Changing an antibody Fv against TusB

The starting design is an antibody Fv modelled against sulfurtransferase complex subunit TusB from Methylococcales, or possibly one domain of it. All structures and outcomes here are computed predictions, and none has been measured.

Target: MLHIVSKVPLTTRLFDRLGTNENDSVIITGDAVITVMREGEWANYWAVVVTQMTVNVLSVDLAIRGLVESDLVSGLKLVDYSGFVDLTVVHPVMHSWH

Starting design: VH: EVQLVQSGPELKKPGASVKVSCKASGYTFTKYDMNWVRQAPGQGLEWMGWINTKKGKPTYADDFKGRFVFSLDTSVSTAYLQISSLKAEDTAVYYCERADFTDNWGQGTLVTVSS VL: DIQVTQSPSSLSASVGDRVTITCITSTDEGWPLNWYQQKPGKVPKLLISGFGTLQPGVPSRFSGSGSGTDFTLTISSLQPEDVATYYCLQLKGTTVTFGQGTKVEIK

Here is the predicted structure of the unmutated complex.
């Protein structure tokens, strides 16, 4: 399954569901990209998730917000729109978190 | 190989100061934040806080706001813990740990405070 | 402030026994929660990360479970090399909180 995380605020319900699905992948887009900042409320949650599954972040949404890779939790995979499309092909089942 | 090498044991008197170093190697220092953890003799682990290694911004647990100061020298990939106005209850092993929770600990630094 | 209550504080069991250690968190958002093993004179070692994920090189007799506020580390068949103190660690917000520890001994 591909989890599409695009809106804030997040809830711990997201992470509870991610914790049960080892073959899943995550793509973080839109305003949700701010949640992967190292100083953020959710940094420790994402730091755990990246050790267990691939967590992708849409690079254009980072760039618009002035964020560079060194501002973020380590272990994220930065992808462009082409990479996002590839994820939707690999994962035919998707869940959008709003 | 990721390594965190801490400075050697310290013996201090009450009222003195100590500065513990934690030198990192095997990775880009500024990409991972650093935790500090205390363990008093025969006691459990106690998280003291962390420092953002890019910005140098520390965050302290409530019990460690005051006499405890985290700092960095990024030119030598080193994090520091400074404890001022040492008290007998500061006697402990102090660990640095990379704040990605992937099991990268320093070997610990024993600080002993006795009169 | 998040509090984590770990129980028991110590236990003594025979080789081959099933051992269970519990952490109860002060909030119903207790996940993610790590488990560490610390042998005397050694640095802590991560056994199980956040989602109950067994770390590489950790024996399969170790398992983690739980949700909400109740989390459990289980050793299905205690071995002599499992003598250690075990800690849970709750990761919430920008802070972390250790349990008080559980000392495991062999009878």
């Amino acid at each position: 399954m591909l989890h599409i995380v695009s809106k804030v605020p997040l809830t711990t319900r997201l992470f509870d569901r991610l914790g049960t699905n080892e073959n899943d992948s995550v793509i973080i887009t839109g305003d949700a990209v701010i949640t992967v900042m190292r100083e953020g409320e959710w940094a420790n949650y994402w730091a755990v998730v990246v050790t267990q599954m691939t967590v992708n972040v849409l690079s254009v949404d980072l760039a618009i917000r002035g964020l560079v890779e060194s501002d973020l939790v380590s272990g994220l995979k930065l992808v462009d729109y082409s990479g996002f499309v590839d994820l939707t092909v690999v994962h035919p089942v998707m869940h959008s978190w709003h | 190989e990721v390594q965190l090498v801490q400075s050697g044991p310290e013996l201090k008197k009450p009222g003195a100061s100590v500065k513990v170093s934690c030198k990192a190697s095997g990775y880009t220092f500024t990409k991972y934040d650093m935790n500090w953890v205390r363990q008093a003799p025969g006691q459990g682990l106690e998280w003291m806080g962390w420092i953002n290694t890019k910005k140098g911004k520390p965050t302290y647990a409530d019990d460690f706001k005051g006499r405890f100061v985290f700092s960095l020298d990024t030119s030598v990939s080193t994090a520091y813990l400074q404890i001022s106005s040492l008290k007998a209850e500061d006697t402990a092993v102090y660990y640095c740990e990379r704040a990605d929770f992937t099991d990268n600990w320093g070997q610990g630094t024993l600080v002993t405070v006795s009169s | 402030d998040i509090q984590v209550t770990q129980s028991p504080s110590s236990l003594s069991a025979s080789v081959g026994d099933r051992v269970t250690i519990t952490c109860i968190t002060s909030t119903d958002e207790g996940w993610p929660l790590n488990w560490y093993q610390q042998k005397p004179g050694k640095v802590p070692k991560l056994l199980i990360s956040g989602f109950g994920t067994l770390q590489p090189g950790v024996p399969s007799r170790f398992s983690g479970s739980g949700s909400g506020t109740d989390f459990t580390l289980t050793i299905s068949s205690l071995q002599p090399e499992d003598v250690a103190t075990y800690y849970c660690l709750q990761l919430k917000g920008t802070t972390v909180t250790f349990g008080q520890g559980t000392k495991v001994e062999i009878k």

The prefixes H: and L: mark the binder's heavy and light chains, each numbered sequentially rather than by an antibody scheme. Unprefixed residues belong to the target.

The heavy chain meets a charged loop, where H:D33 forms a salt bridge with R38 and H:K57 with E39, and also reaches S70, D71 and S74. The light chain covers a helical face: L:W31, L:P32 and L:F51 lie against F15, G19, Y45, V48 and V49, while neighbours hydrogen bond to N44 and Q52. Each step modifies the current lead, initially this design, and is compared with it.

Step 1. What does H:K54Y + L:V96A do? H:K54, in CDR-H2, hydrogen bonds to S70 and pairs with D71; L:V96, in CDR-L3, grazes N44. Result: The variant ranks higher and becomes the current lead. The tyrosine rests against S70, and the alanine makes no lasting contact. A broad ring may be worth more here than the lost salt bridge, though either change could be responsible.

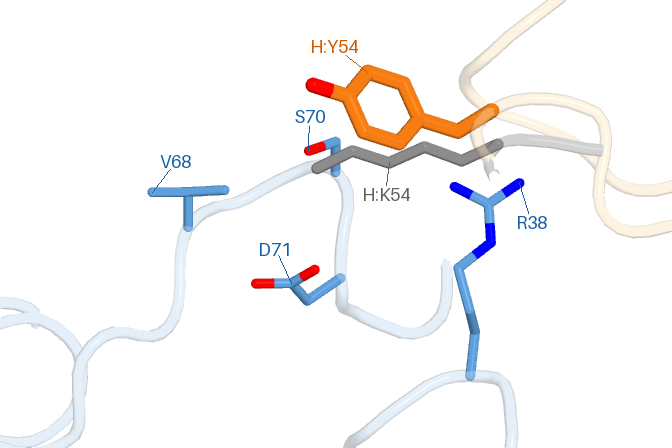
H:K54Y near R38, V68, S70 and D71, with the old side chain gray, the new one orange and target residues blue. Here and below, any dashes link polar atoms that lie close in one sampled model; the description keeps to bonds found in a majority of the models.

Step 2. How does L:T95R fare? This CDR-L3 threonine hydrogen bonds to N44 through its backbone. Result: The change is predicted to be neutral and is not kept. Arginine makes the same bond, which probably depends little on the side chain.

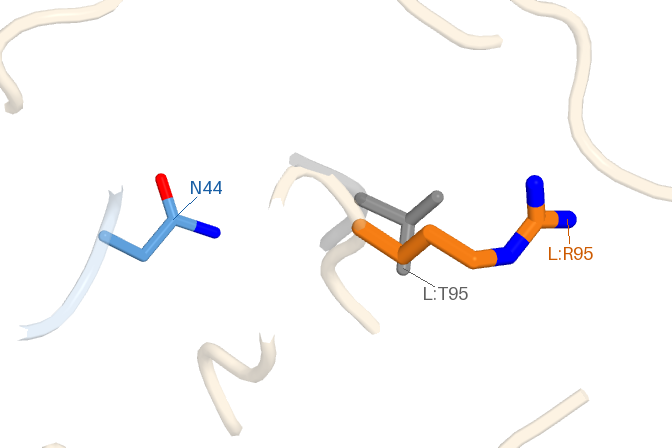
L:T95R beside N44.

Step 3. What about H:K31S + H:Y54N? The backbone of H:K31, in CDR-H1, bonds to S74, and H:Y54 lies against S70. Result: This is a far poorer predicted binder. Serine preserves the backbone bond, but asparagine only brushes R38 and S70. Losing the ring's surface is a plausible cause, although the lysine's charge disappears too.

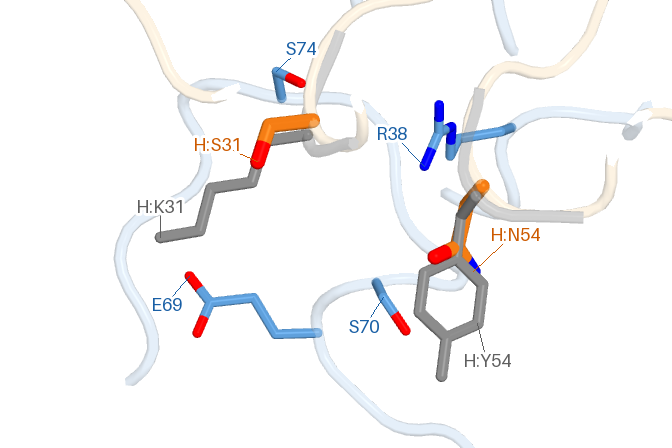
H:K31S + H:Y54N with R38, E69, S70 and S74.

Step 4. What follows from H:W50K? The CDR-H2 tryptophan leans on E39. Result: The change is predicted to be beneficial and joins the current lead. Lysine itself hardly reaches R38 and N44, but H:N52 gains a hydrogen bond to R38 and H:F101 settles against A47. Removing the bulky ring may let these neighbours seat better.

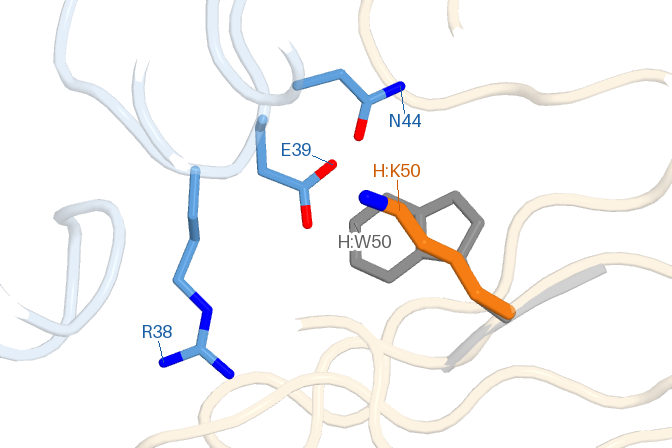
H:W50K near R38, E39 and N44.

Step 5. How does H:Y54I + L:E29R compare? H:Y54 contacts S70, and L:E29, in CDR-L1, now has a backbone hydrogen bond to Y45. Result: The pair ranks far lower. Isoleucine touches R38 and S70, while arginine only skims T12. L:F51 gains contact with Q52, but the H:N52 bond to R38 goes, as does a salt bridge the lead makes from H:K31 to E69. The branched side chain or the charge reversal may unsettle the fit.

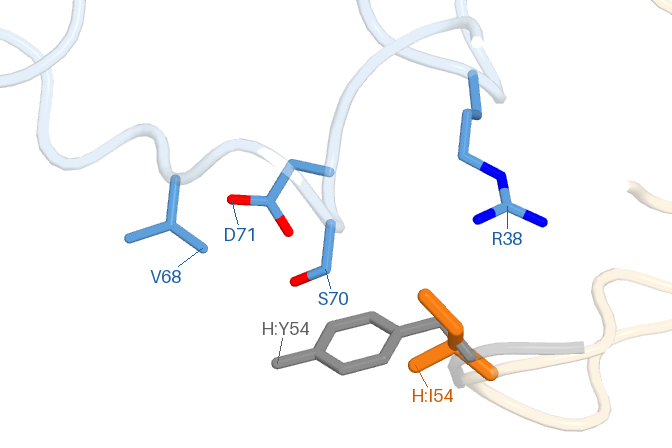
H:Y54I among R38, V68, S70 and D71.

Step 6. What happens with H:K50W + H:D103N + L:G30D? H:K50 sits at the edge of R38 and N44; neither H:D103 in CDR-H3 nor L:G30 in CDR-L1 has a steady target contact. Result: The variant ranks about level, so the lead stands. Tryptophan returns to E39, and H:N103 stays clear of the target. L:D30 touches T12 and bonds to it through the backbone, but approaches the like-charged D16. L:W31 gains T12 and W42 while L:F51 leaves G19, so gains and costs may cancel.

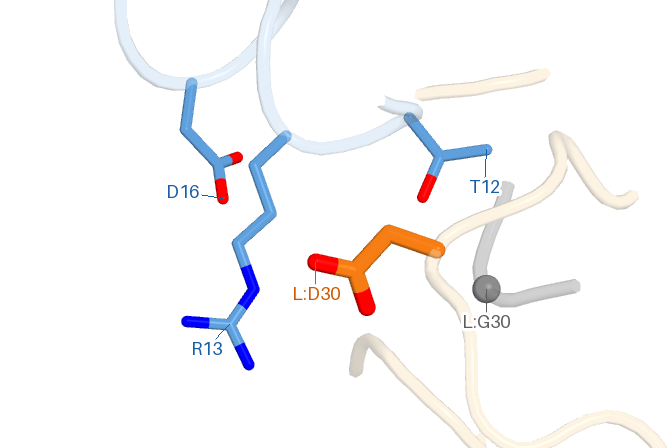
L:G30D near T12, R13 and D16.

Step 7. What comes of H:D33E + L:F51N? H:D33, in CDR-H1, pairs with R38, and L:F51, in CDR-L2, covers F15, G19 and V48. Result: The combination is predicted to be strongly deleterious. The binder cannot be placed reliably, so its new contacts are unknown. A longer acid could misalign the salt bridge, and a small amide is an unlikely match for a hydrophobic patch.

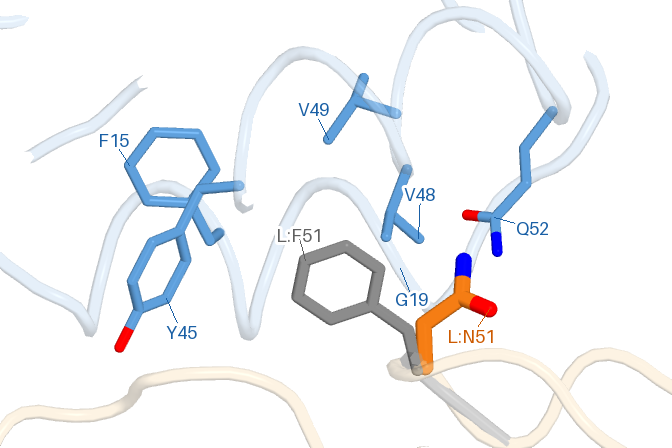
L:F51N laid onto the earlier design's pose, with F15, G19, Y45, V48, V49 and Q52.

Step 8. Where does H:T53D + H:K57Y + L:T53S land? In CDR-H2, H:T53 hydrogen bonds to R38 and H:K57 pairs with E39; L:T53, in CDR-L2, touches and bonds to Q52. Result: It ranks lower. Serine retains the Q52 contacts, and L:S49 gains a bond there. Aspartate, despite its complementary charge, scarcely meets R38, and tyrosine lies against E39 without a salt bridge. The weakened hold on this loop is the likelier cost.

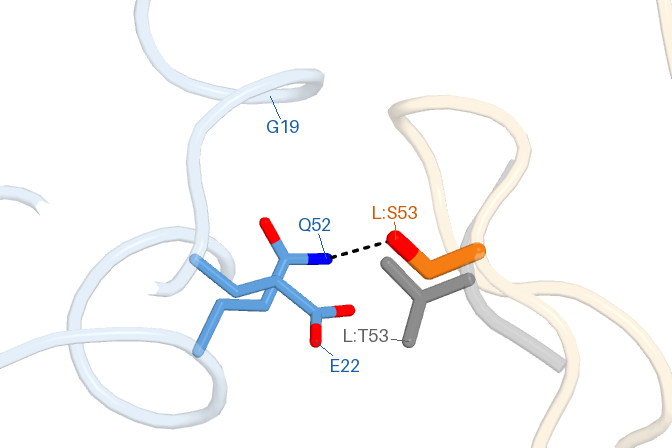
L:T53S with G19, E22 and Q52.

Step 9. What does H:D103N + L:G30T + L:T95R bring? H:D103 and L:G30 make no persistent target contact, and the L:T95 backbone bonds to N44. Result: This is a better predicted binder and becomes the current lead. The changed positions contact the target as before, while L:F51 gains Q52. The contacts explain little, and L:T95R alone was neutral. Loop shape or a more positive charge near this acidic surface may contribute.

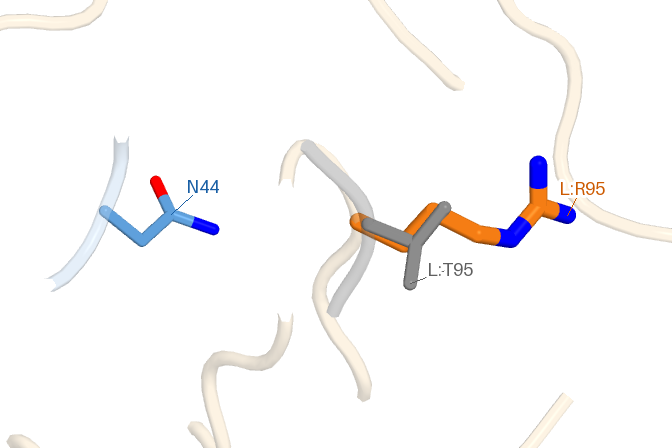
L:T95R next to N44.

Step 10. What is the effect of H:D100N? This CDR-H3 aspartate makes only glancing contact with T51 and S74. Result: The change is predicted to be deleterious. Asparagine meets A47 and the H:K31 backbone bonds to S74, so the contacts do not account for the drop. The aspartate's charge may help organise its own loop.

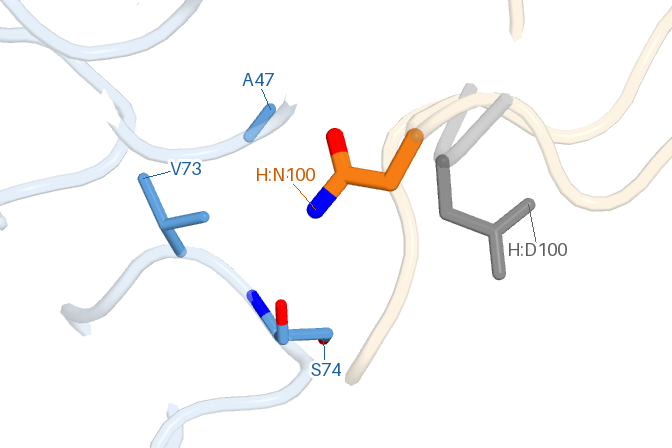
H:D100N near A47, V73 and S74.

Step 11. How about H:F101V + L:F51Q? H:F101, in CDR-H3, rests on A47 and V48, and L:F51 spans F15, G19, V48, V49 and Q52. Result: The variant is a poorer predicted binder. Valine touches V48 and T51, and glutamine hydrogen bonds to D16 and the F15 backbone. L:P32 shifts from V48 to N44, while L:G93 and L:R95 lose backbone bonds to N44. The new polar contacts apparently cannot make up for the missing rings.

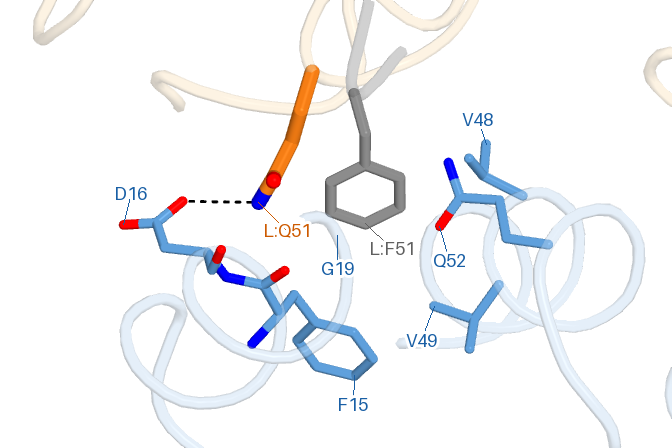
L:F51Q with F15, D16, G19, V48, V49 and Q52.

Step 12. What happens on making L:W31N + L:L91N? L:W31, in CDR-L1, lies against F15 and Y45, with a backbone bond to Y45; L:L91, in CDR-L3, touches N44. Result: The design ranks much lower. The asparagines still reach Y45 and N44 respectively, but position 31 loses F15 and its backbone bond. L:F51 slips off G19 and Q52, and L:G93 loses its bond to the N44 backbone. The larger hydrophobic side chains probably help hold the light chain in register.

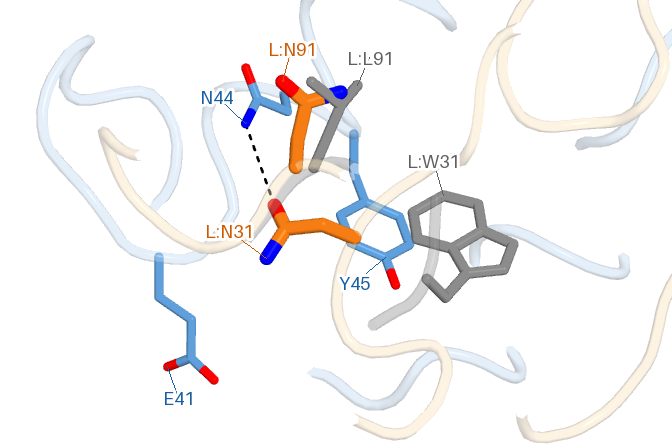
L:W31N + L:L91N with E41, N44 and Y45, the old binder laid onto the new pose.

Step 13. How does H:N52D + H:Y54L + L:F51N turn out? H:N52, in CDR-H2, touches and hydrogen bonds to R38 and E39. H:Y54 lies on V68 and S70, and L:F51 on the patch around V48. Result: A much poorer predicted binder emerges. Aspartate pairs with R38 but sits close to the like-charged E39, leucine holds only S70, and L:N51 has no stable contact. H:K31 also loses E69. Any of the changes could contribute; a neutral amide seems better suited to adjacent opposite charges.

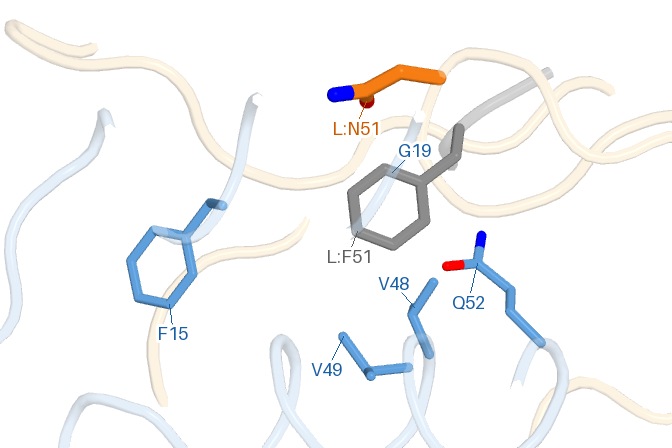
L:F51N with F15, G19, V48, V49 and Q52.

Step 14. What does H:K31D + H:Y54D + L:T94K do? H:K31 pairs with E69, H:Y54 contacts V68 and S70, and L:T94, in CDR-L3, touches E39. Result: These changes are predicted to be severely deleterious, and no trustworthy binding position emerges. Placing aspartates near E69 and D71 plausibly causes repulsion, though the new lysine's part is unknown.

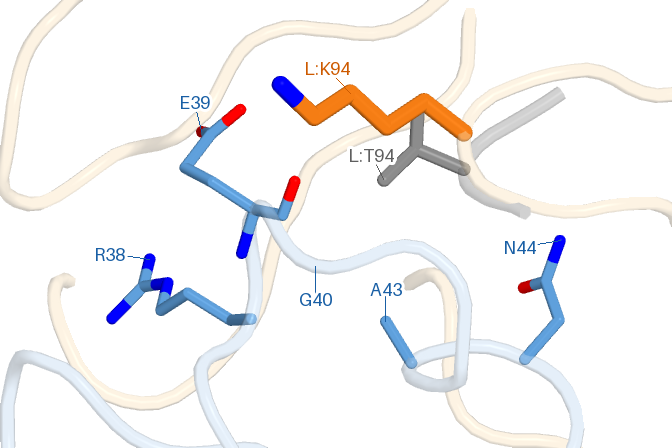
L:T94K laid onto the earlier design's pose, with R38, E39, G40, A43 and N44.

Step 15. How does L:F51Y + L:T53Y + L:K92S fare? L:F51 covers the patch around V48, L:T53 bonds to Q52, and L:K92, in CDR-L3, grazes N44. Result: The set is predicted to be neutral and is not carried forward. L:Y51 merely brushes D16, L:Y53 lies against Q52 without the hydrogen bond, and serine still grazes N44. The contacts do not explain why losing the phenylalanine's packing is tolerated; the second tyrosine may compensate.

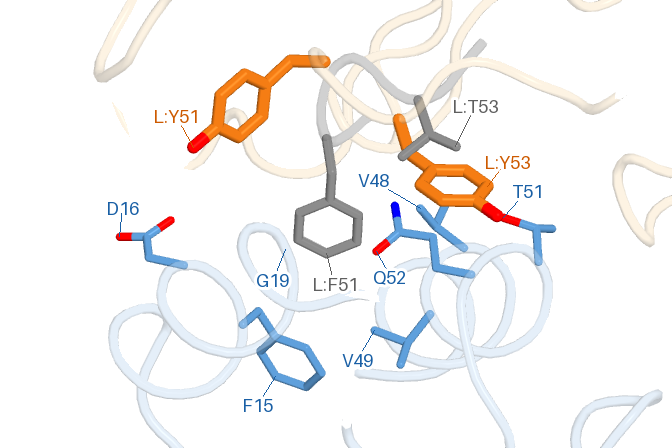
L:F51Y + L:T53Y near F15, D16, G19, V48, V49 and Q52.

Step 16. What about H:K31A + H:Y54W? The lysine forms a salt bridge with E69, and the tyrosine meets V68 and S70. Result: The pair ranks lower. Alanine offers a backbone bond to S74 but no charge, and tryptophan touches S70 without V68. Either loss could matter, and a larger ring is evidently not enough to offset them.

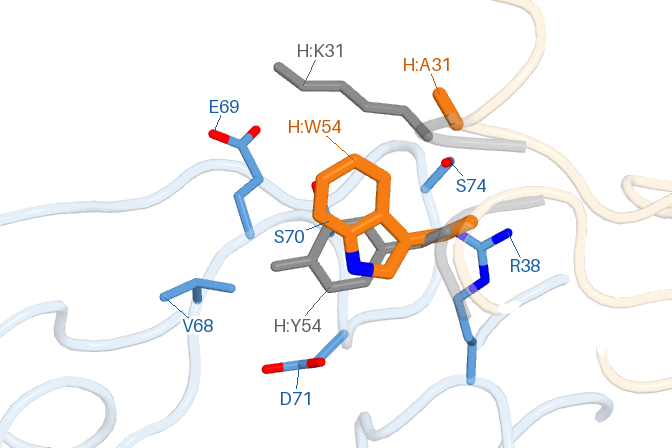
H:K31A + H:Y54W with R38, V68, E69, S70, D71 and S74.

Step 17. What follows from H:Y32E + L:S49V + L:G93L? H:Y32, in CDR-H1, rests on S74, and the framework residue L:S49 hydrogen bonds to Q52. L:G93, in CDR-L3, bonds to N44, including backbone to backbone. Result: This variant is a poorer predicted binder. Glutamate bonds to S74, valine touches V48 instead of Q52, and leucine reaches E41 but loses the bond between backbones. L:F51 also leaves G19 and Q52, suggesting that the bulkier light-chain residues disturb a close fit.

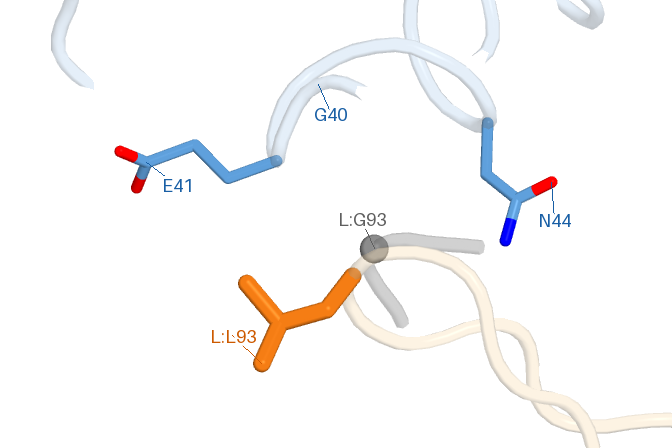
L:G93L near G40, E41 and N44.

Step 18. How does H:K50W + H:Y54N compare? H:K50 lightly contacts R38, while H:Y54 lies against V68 and S70. Result: The variant ranks far lower. Tryptophan again leans on E39, H:N52 loses its packing there, and asparagine only skims R38 and S70. H:Y54N also featured in the large drop of step 3, which points to the missing ring, with the reversal of H:W50K probably adding to the cost.

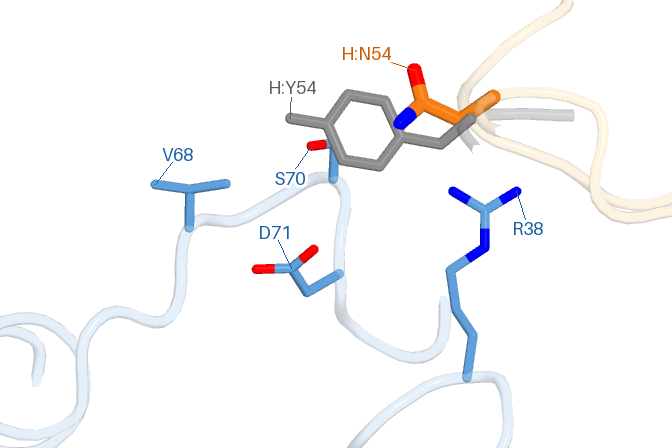
H:Y54N with R38, V68, S70 and D71.

The best design overall is the lead from step 9, carrying H:W50K + H:K54Y + H:D103N + L:G30T + L:T95R + L:V96A. It is a far better predicted binder than the start, with a confidently modelled interface.

Final design: VH: EVQLVQSGPELKKPGASVKVSCKASGYTFTKYDMNWVRQAPGQGLEWMGKINTYKGKPTYADDFKGRFVFSLDTSVSTAYLQISSLKAEDTAVYYCERADFTNNWGQGTLVTVSS VL: DIQVTQSPSSLSASVGDRVTITCITSTDETWPLNWYQQKPGKVPKLLISGFGTLQPGVPSRFSGSGSGTDFTLTISSLQPEDVATYYCLQLKGTRATFGQGTKVEIK

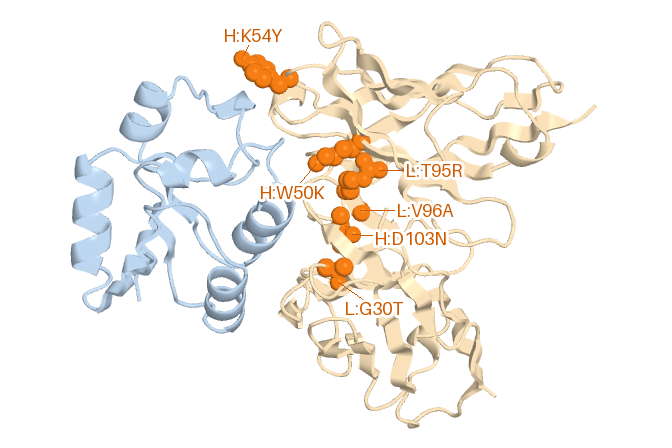
The whole final complex, with the target pale blue, the binder pale orange and side chains that differ from the start as orange spheres.

What does this target want from a binder? Around R38 and E39, the predictions favor matched charges at H:D33 and H:K57, neutral hydrogen bonders at H:N52 and H:T53, and lysine over tryptophan at H:50. Near V68 to D71, they favor tyrosine at H:54, with H:K31 and H:K55 pairing with E69 and D71. On the helical face, they favor aromatic side chains at L:W31, L:F51 and H:F101, small polar residues toward Q52, and glycine at L:93 for a close backbone approach to N44.

The predictions argue against replacing those rings with small polar residues, adding acids near E39, E69 or D71, and neutralising H:D100. Only H:W50K and the retention of H:D100 are supported by changes made alone; the other preferences are inferred from combinations and modelled contacts.